The site on the bacterial recombination protein RecR posed a problem of mixed chemistry. Proline, leucine and methionine side chains lay beside charged ones, so a binder had to cover nonpolar surface while accommodating groups that prefer water. Every structure and outcome here was computed rather than measured, so each effect on binding is a prediction.

RecR target: MNAYPQSIIKLMNEFGKMPGIGQKTAERLACYILKQPVEEAMQLAYAIRDVKKFIKTCSICFNVSEKDPCHICSNTQRDNSVICVIEQLADLLTIEKTGKYNGLYHVLQGHISPLDGISPESLTIEGLLQRVKSNHVEEVILATNLNMEGDATALYIHKQLHSLGVRVTRLARGLPTGSYLEYANTAIVSDAISGRNEMRSS

Starting minibinder, 83 residues: SGTAYIEFNLDYAYNRGREAYREQKRLRGTGEGREYARLTRDYYDYHRRVNAVYRRVSSDPALKRYYQRKLDELKRMAREVSQ

Here is the predicted structure of the unmutated complex.
């Protein structure tokens, strides 16, 4: 530490501010940067700059995007009558990877949490209500996480949407692909039985 | 602002905890019954923690007493399913 020039110490301190990065990790990252050619090291600096300069929040769905509206909201090939409500960007990416969803999204940027002091007003719920009121939305899929706070958030949104006459659905619970019933959590099996579907002849 | 969303969460946790408790009784001695017993305890713990927040921020003594009674009910249920 005392052998390092001030600019390296400053870099270590900046890395050390990041969640999950302790003093030893910050030192390793700073030394890695020191050993890189200038051109390679500067790519990290440009990436940080570009994130801070070009990334914005989509005014329609609150997705992370360089354009407003985002590339999803701007895509006329998508079904604009269906909105999938999610908590965060990572959920959007997960659903998109399936290739099975062709509607639009609404990003809440969290979930309602009395324990963390997160009220409905601090989320994008009002924006969702205005989207449903102002457009021909036929279905809202509540895709918040399937846990206590995610379910409570979904129920709250469902109550807010009730008077708007839109069809409101919730993600199904079920067994993961490749599961063995013998080893599955009993609550998961119970949910899967309750939500069972008729087999089709196709 | 306000405390309405906290009250909503207390109502949610109480209702789900009570439902889990009833299912646990119906399914006693099964794996499903054990999972509902766990859920009963989890909803009690959640309600307890949210109630602590509510007691600090709410200015309504009658609602504070109401939610304390609901917490006491959940506590009894959680104790019963833990035996």
């Amino acid at each position: 530490m005392n052998a390092y020039p001030q600019s390296i110490i400053k870099l270590m301190n900046e890395f050390g501010k990041m969640p999950g990065i302790g003093q030893k990790t910050a030192e390793r990252l700073a030394c890695y940067i020191l050993k890189q050619p200038v051109e390679e090291a500067m790519q990290l600096a440009y990436a940080i700059r570009d994130v801070k300069k070009f990334i914005k929040t989509c005014s329609i769905c609150f997705n992370v995007s360089e354009k407003d509206p985002c590339h999803i909201c701007s895509n006329t090939q998508r079904d604009n009558s269906v909105i999938c409500v999610i908590e965060q960007l990572a959920d959007l990416l997960t659903i998109e990877k399936t290739g099975k969803y062709n509607g639009l999204y609404h990003v809440l940027q969290g979930h309602i949490s009395p324990l963390d002091g997160i009220s409905p007003e601090s989320l994008t719920i009002e924006g969702l209500l205005q989207r449903v009121k102002s457009n021909h939305v036929e279905e809202v899929i509540l895709a918040t996480n399937l846990n206590m706070e995610g379910d409570a958030t979904a129920l709250y949104i469902h109550k807010q949407l009730h008077s708007l006459g839109v069809r409101v659905t919730r993600l199904a619970r079920g067994l993961p692909t490749g599961s063995y019933l013998e080893y599955a959590n009993t609550a998961i099996v119970s949910d899967a039985i309750s939500g069972r579907n008729e087999m089709r002849s196709s | 602002s306000g405390t309405a969303y906290i009250e909503f969460n207390l109502d949610y946790a109480y209702n789900r905890g009570r439902e889990a408790y009833r299912e646990q009784k119906r399914l006693r001695g099964t794996g499903e019954g054990r999972e509902y017993a766990r859920l009963t305890r989890d909803y009690y713990d959640y309600h307890r923690r949210v109630n602590a927040v509510y007691r600090r921020v709410s200015s309504d003594p009658a609602l504070k007493r109401y939610y304390q009674r609901k917490l006491d009910e959940l506590k009894r249920m959680a104790r019963e399913v833990s035996q």

The binder's first helix lay against the target's Ile112 to Pro120 stretch and the helical face from Asp151 to Lys159. Its second helix covered target Pro114, Leu115 and Met148 and extended to the area around Thr186. Each candidate was made from the template, meaning the best design so far, and compared with it.

One would expect the Asp42→Leu candidate to bind RecR more weakly than the template. On the second helix, leucine rested against target Met148 as aspartate had. A nonpolar partner seemed to suit methionine, but binder Tyr5 lost target Ile118 and binder Tyr46 lost target Glu149, suggesting a poorer fit elsewhere.

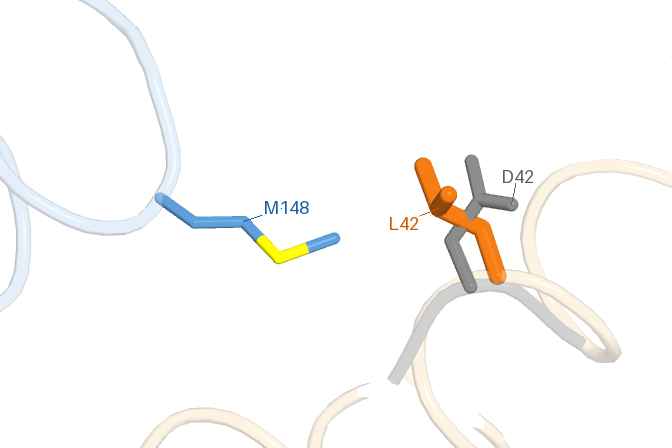
Asp42→Leu beside target Met148, with the old side chain in gray, the new one in orange and target residues in blue. Each close-up shows one of several predicted models, with close polar atoms joined by dashes; the description keeps to bonds found in a majority of the models.

The Asp42→Glu candidate looked like a step backward in the predictions. Glutamate kept the charge and added one methylene, yet only grazed target Met148. Binder Tyr12 picked up a contact with that methionine, apparently too little to compensate.

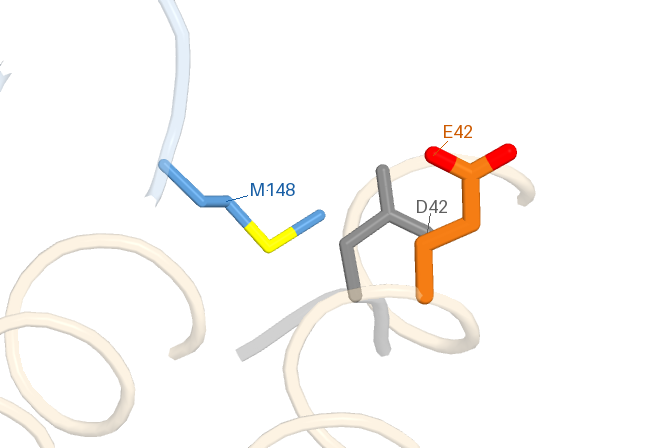
Asp42→Glu beside target Met148.

For Val53→Phe, the predicted binding outlook was strongly negative. This second-helix valine had only brushed target Pro114 and Leu115, and with phenylalanine the binder could not be placed reliably. The ring may have been too bulky, though there was no trustworthy structure to confirm it.

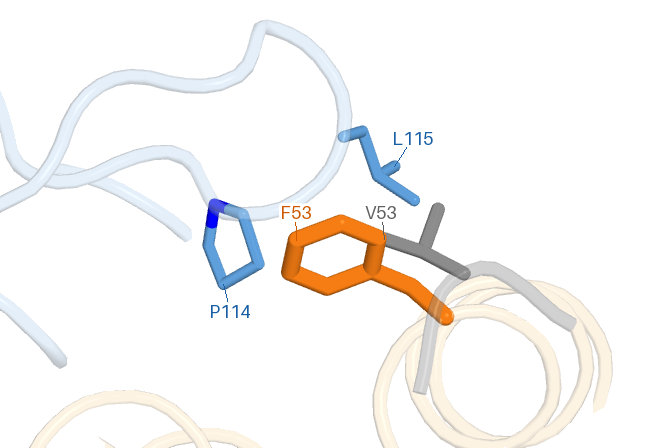
Val53→Phe with target Pro114 and Leu115.

The Tyr12→Phe candidate was set against the template, and its computed binding was superior. The first-helix ring kept its contacts with target Asp151 and Ala152 and added Met148, while binder Arg16 formed a salt bridge to Asp151. Removing the hydroxyl probably let the ring settle on nonpolar surface and left the carboxylate available to arginine. This became the template.

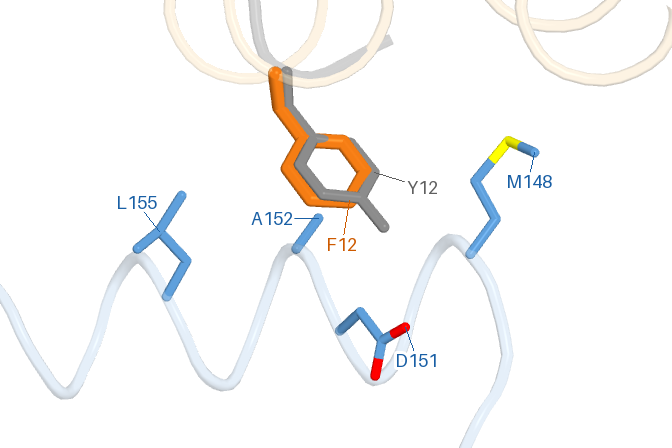
Tyr12→Phe among target Met148, Asp151, Ala152 and Leu155.

Phe12→Tyr + Arg49→Ile versus the template: predicted to be far worse. Binder Phe12 had touched target Met148, Asp151 and Ala152, and second-helix Arg49 had lain against target Leu115. The double mutant gave no dependable binding arrangement. Since the starting design had docked with Tyr12, the isoleucine was the likelier cause, perhaps because its short, branched chain lacked arginine's reach.

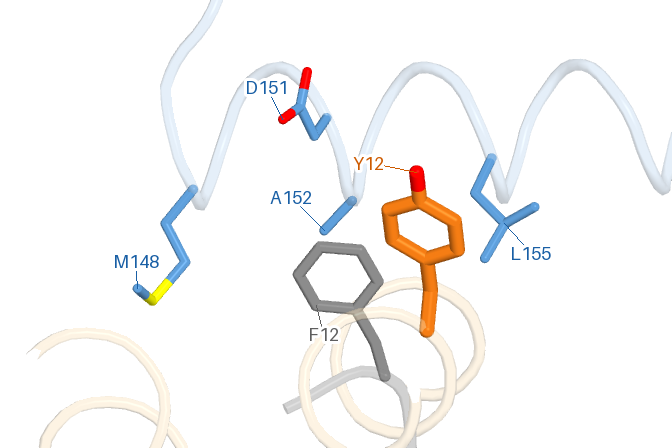
Phe12→Tyr, with the candidate laid onto the earlier design's pose, near target Met148, Asp151, Ala152 and Leu155.

Modelled binding under Val50→Ser was severely impaired. From the second helix, valine had covered target Pro114 and Leu115. Serine only skimmed the proline, and binder Tyr46 also lost Leu115. A small polar side chain apparently left this hydrophobic patch poorly covered.

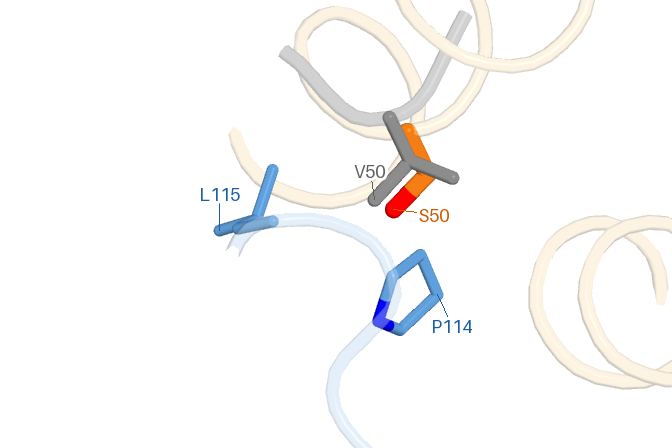
Val50→Ser facing target Pro114 and Leu115.

The Val50→Met candidate was expected to bind much more weakly than the template. Methionine still met target Pro114 and Leu115, so the contacts did not explain the drop. Taken with serine, it suggested that the position needed valine's compact shape as well as its nonpolar character.

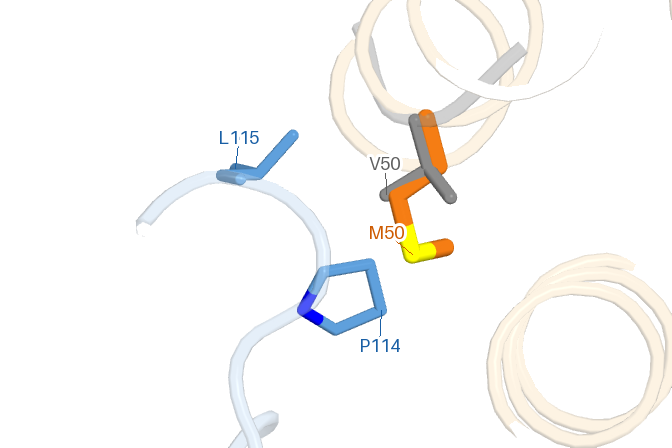
Val50→Met facing target Pro114 and Leu115.

The Glu32→Thr candidate looked like a wash for predicted binding. On the second helix, glutamate had made glancing contact with target Thr186, Ser190 and Ile193, whereas threonine hydrogen-bonded to Thr186. A bond at the rim may gain little over one to water. The template kept Glu32.

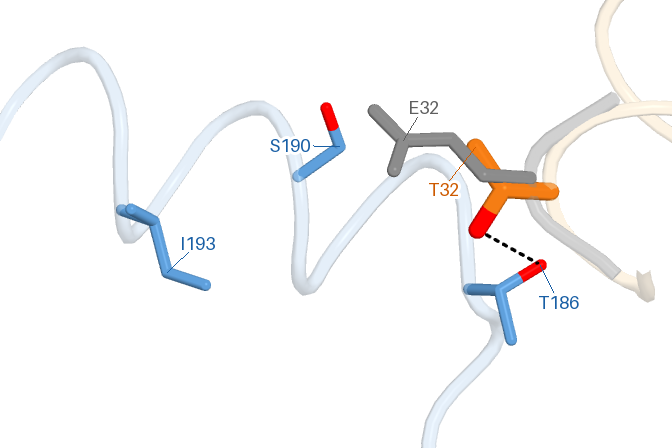
Glu32→Thr near target Thr186, Ser190 and Ile193.

For Asn9→Ala + Phe12→Tyr, the computed binding outlook was much poorer. First-helix Asn9 had rested on target Pro114, which alanine hardly reached. The restored tyrosine hydrogen-bonded to target Asp151 and lost Ala152. The binder shifted, its Tyr5 left target Ile118, and its Arg16 gave up the Asp151 salt bridge and came near the like charge of target Arg173. Tyrosine alone had been a more moderate handicap, so trimming position 9 probably added to the damage.

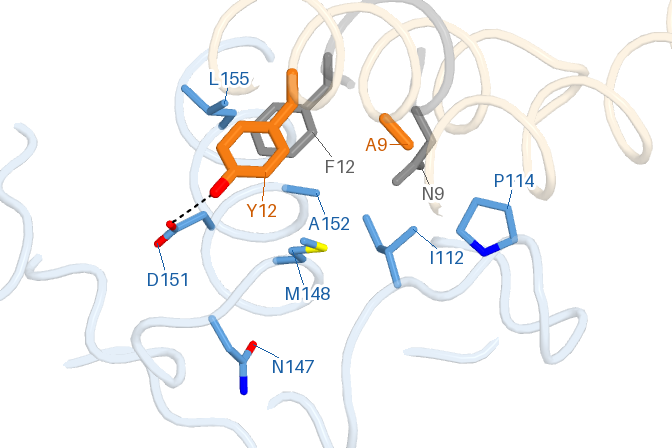
Asn9→Ala + Phe12→Tyr with target residues including Pro114, Met148, Asp151 and Ala152.

Set against the template, Glu35→Tyr + Val50→Asp was far inferior in predicted binding. Second-helix Glu35 had contacted target Thr186 and Ala187, and binder Val50 had covered target Pro114 and Leu115, but no credible docked structure emerged after the mutations. Burying a carboxylate on that nonpolar patch was a plausible cause, although the tyrosine's share could not be separated.

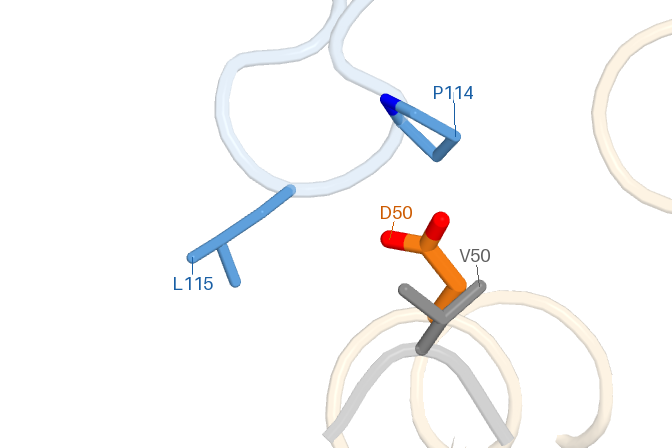
Val50→Asp with target Pro114 and Leu115.

Gly2→Ser versus the template: predicted to be better. Neither residue in this loop near the binder's amino terminus held a lasting contact with RecR, so the interface offered no explanation. Serine may have restrained the backbone ahead of the first helix. The mutation was carried forward.

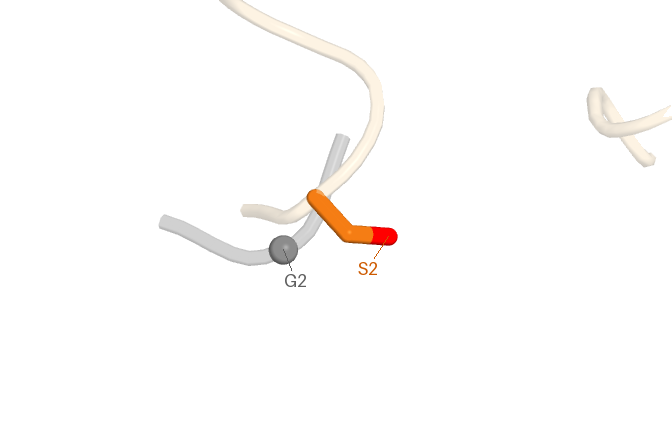
Gly2→Ser, with no target residue close enough to be drawn.

Predicted binding under Asp42→Ile was impaired. Aspartate only brushed target Met148 in this template, and isoleucine did no more. As with leucine, binder Tyr46 lost target Glu149, hinting that a branched hydrophobe here unsettled the tyrosine one turn away.

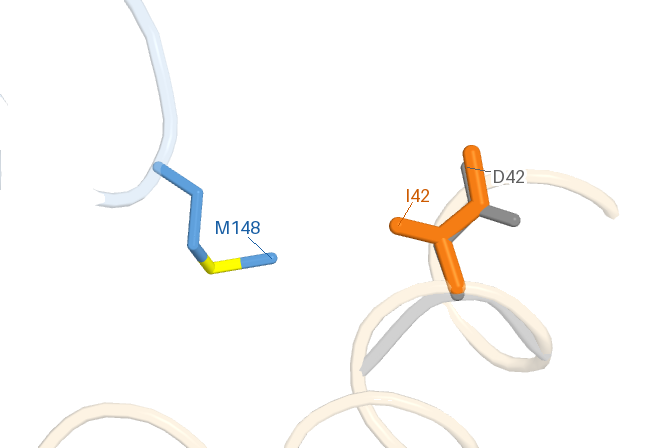
Asp42→Ile beside target Met148, with the old binder laid onto the new pose.

One would expect the Asn9→Met + Asp42→Glu candidate to bind more tightly than the template. Where asparagine had touched only target Pro114, methionine also reached Ile112 and Ala152, its flexible nonpolar chain spanning both parts of the site. Glutamate made fuller contact with target Met148, and binder Tyr46 gained a hydrogen bond to target Glu149. Glutamate alone had been unfavorable on an earlier template, but methionine was never tried alone, so the gain belonged to the pair. Both entered the template.

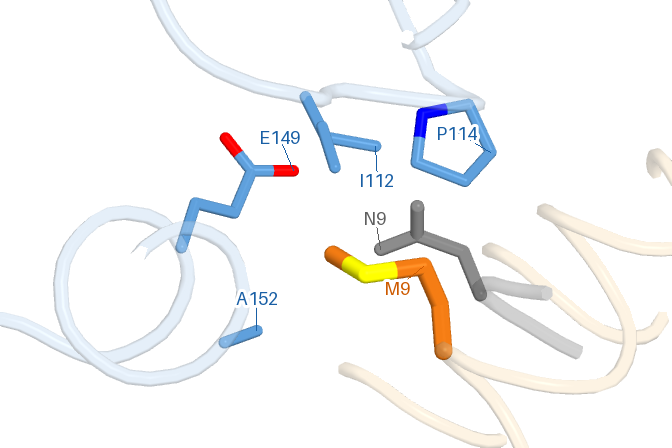
Asn9→Met among target Ile112, Pro114, Glu149 and Ala152.

The Phe8→Val candidate looked like a setback for modelled binding. On the first helix, valine kept target Tyr156 and Lys159 but lost Leu155, probably for want of the ring's reach. Binder Tyr5 gained target Tyr156 while losing Ile118, and binder Tyr46 lost both its packing and its hydrogen bond with target Glu149. Phe8 stayed.

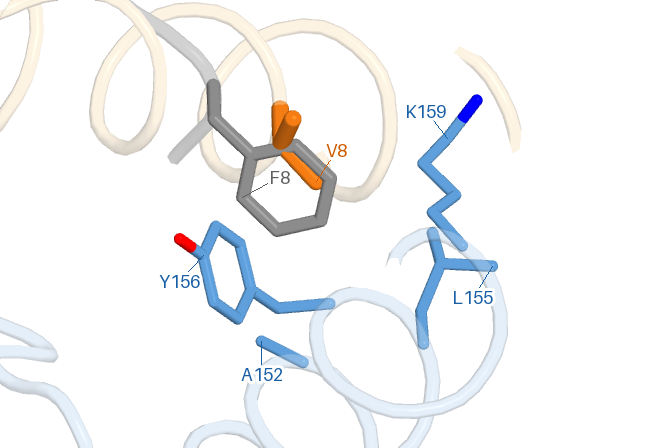
Phe8→Val near target Ala152, Leu155, Tyr156 and Lys159.

For Ile6→Glu + Tyr43→Phe, the predicted binding outlook was negative. First-helix Ile6 had leaned on target Pro114, which glutamate scarcely met, while the second-helix ring at 43 stayed on target Met148 without its hydroxyl. Weaker nonpolar cover of the proline was a plausible reason, but neither mutation was isolated. Neither was kept.

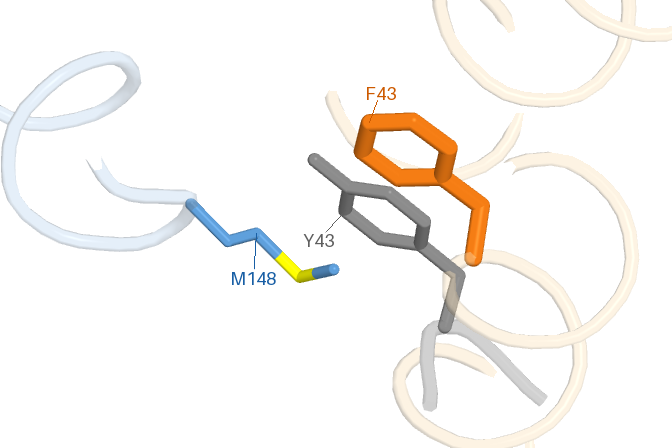
Tyr43→Phe beside target Met148.

The best design overall carried Gly2→Ser + Asn9→Met + Tyr12→Phe + Asp42→Glu. Its predicted binding was far better than that of the starting design, and its interface was modelled with confidence.

Final sequence: SSTAYIEFMLDFAYNRGREAYREQKRLRGTGEGREYARLTREYYDYHRRVNAVYRRVSSDPALKRYYQRKLDELKRMAREVSQ

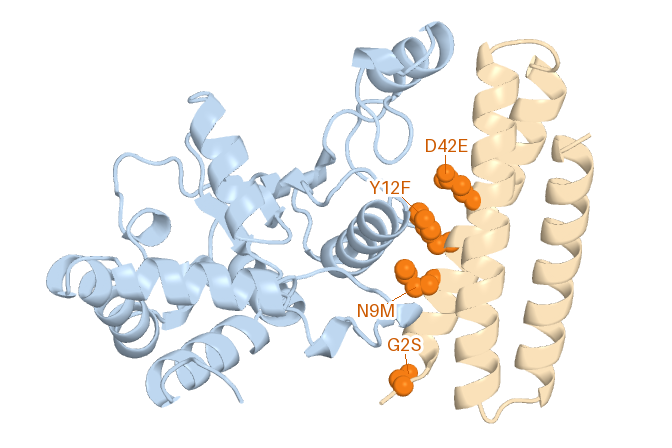
The whole final complex, with the target in pale blue, the binder in pale orange and side chains that differ from the start as orange spheres.

The predictions favored well-fitted nonpolar cover of target Pro114, Leu115, Met148 and Ala152, with polar partners for the neighboring acids. On the binder's first helix, that meant aromatic Tyr5 and Phe8, aliphatic Ile6, a long flexible Met9 (accepted together with Glu42), and a hydroxyl-free ring at 12, with Arg16 paired to target Asp151. On its second helix, compact Val50 and long Arg49 covered target Leu115, Glu42 and Tyr43 met target Met148, and Tyr46 hydrogen-bonded to target Glu149. Away from the interface, serine was preferred to glycine at binder position 2.

The predictions disfavored shrinking binder Phe8, placing a large ring at 53, using a polar or longer residue at 50, and putting leucine or isoleucine at 42. Paired mutations also cast doubt on alanine at 9, isoleucine at 49 and an acid at 6. Added hydrophobicity appeared to help only where the side chain's size and shape suited the surface it faced.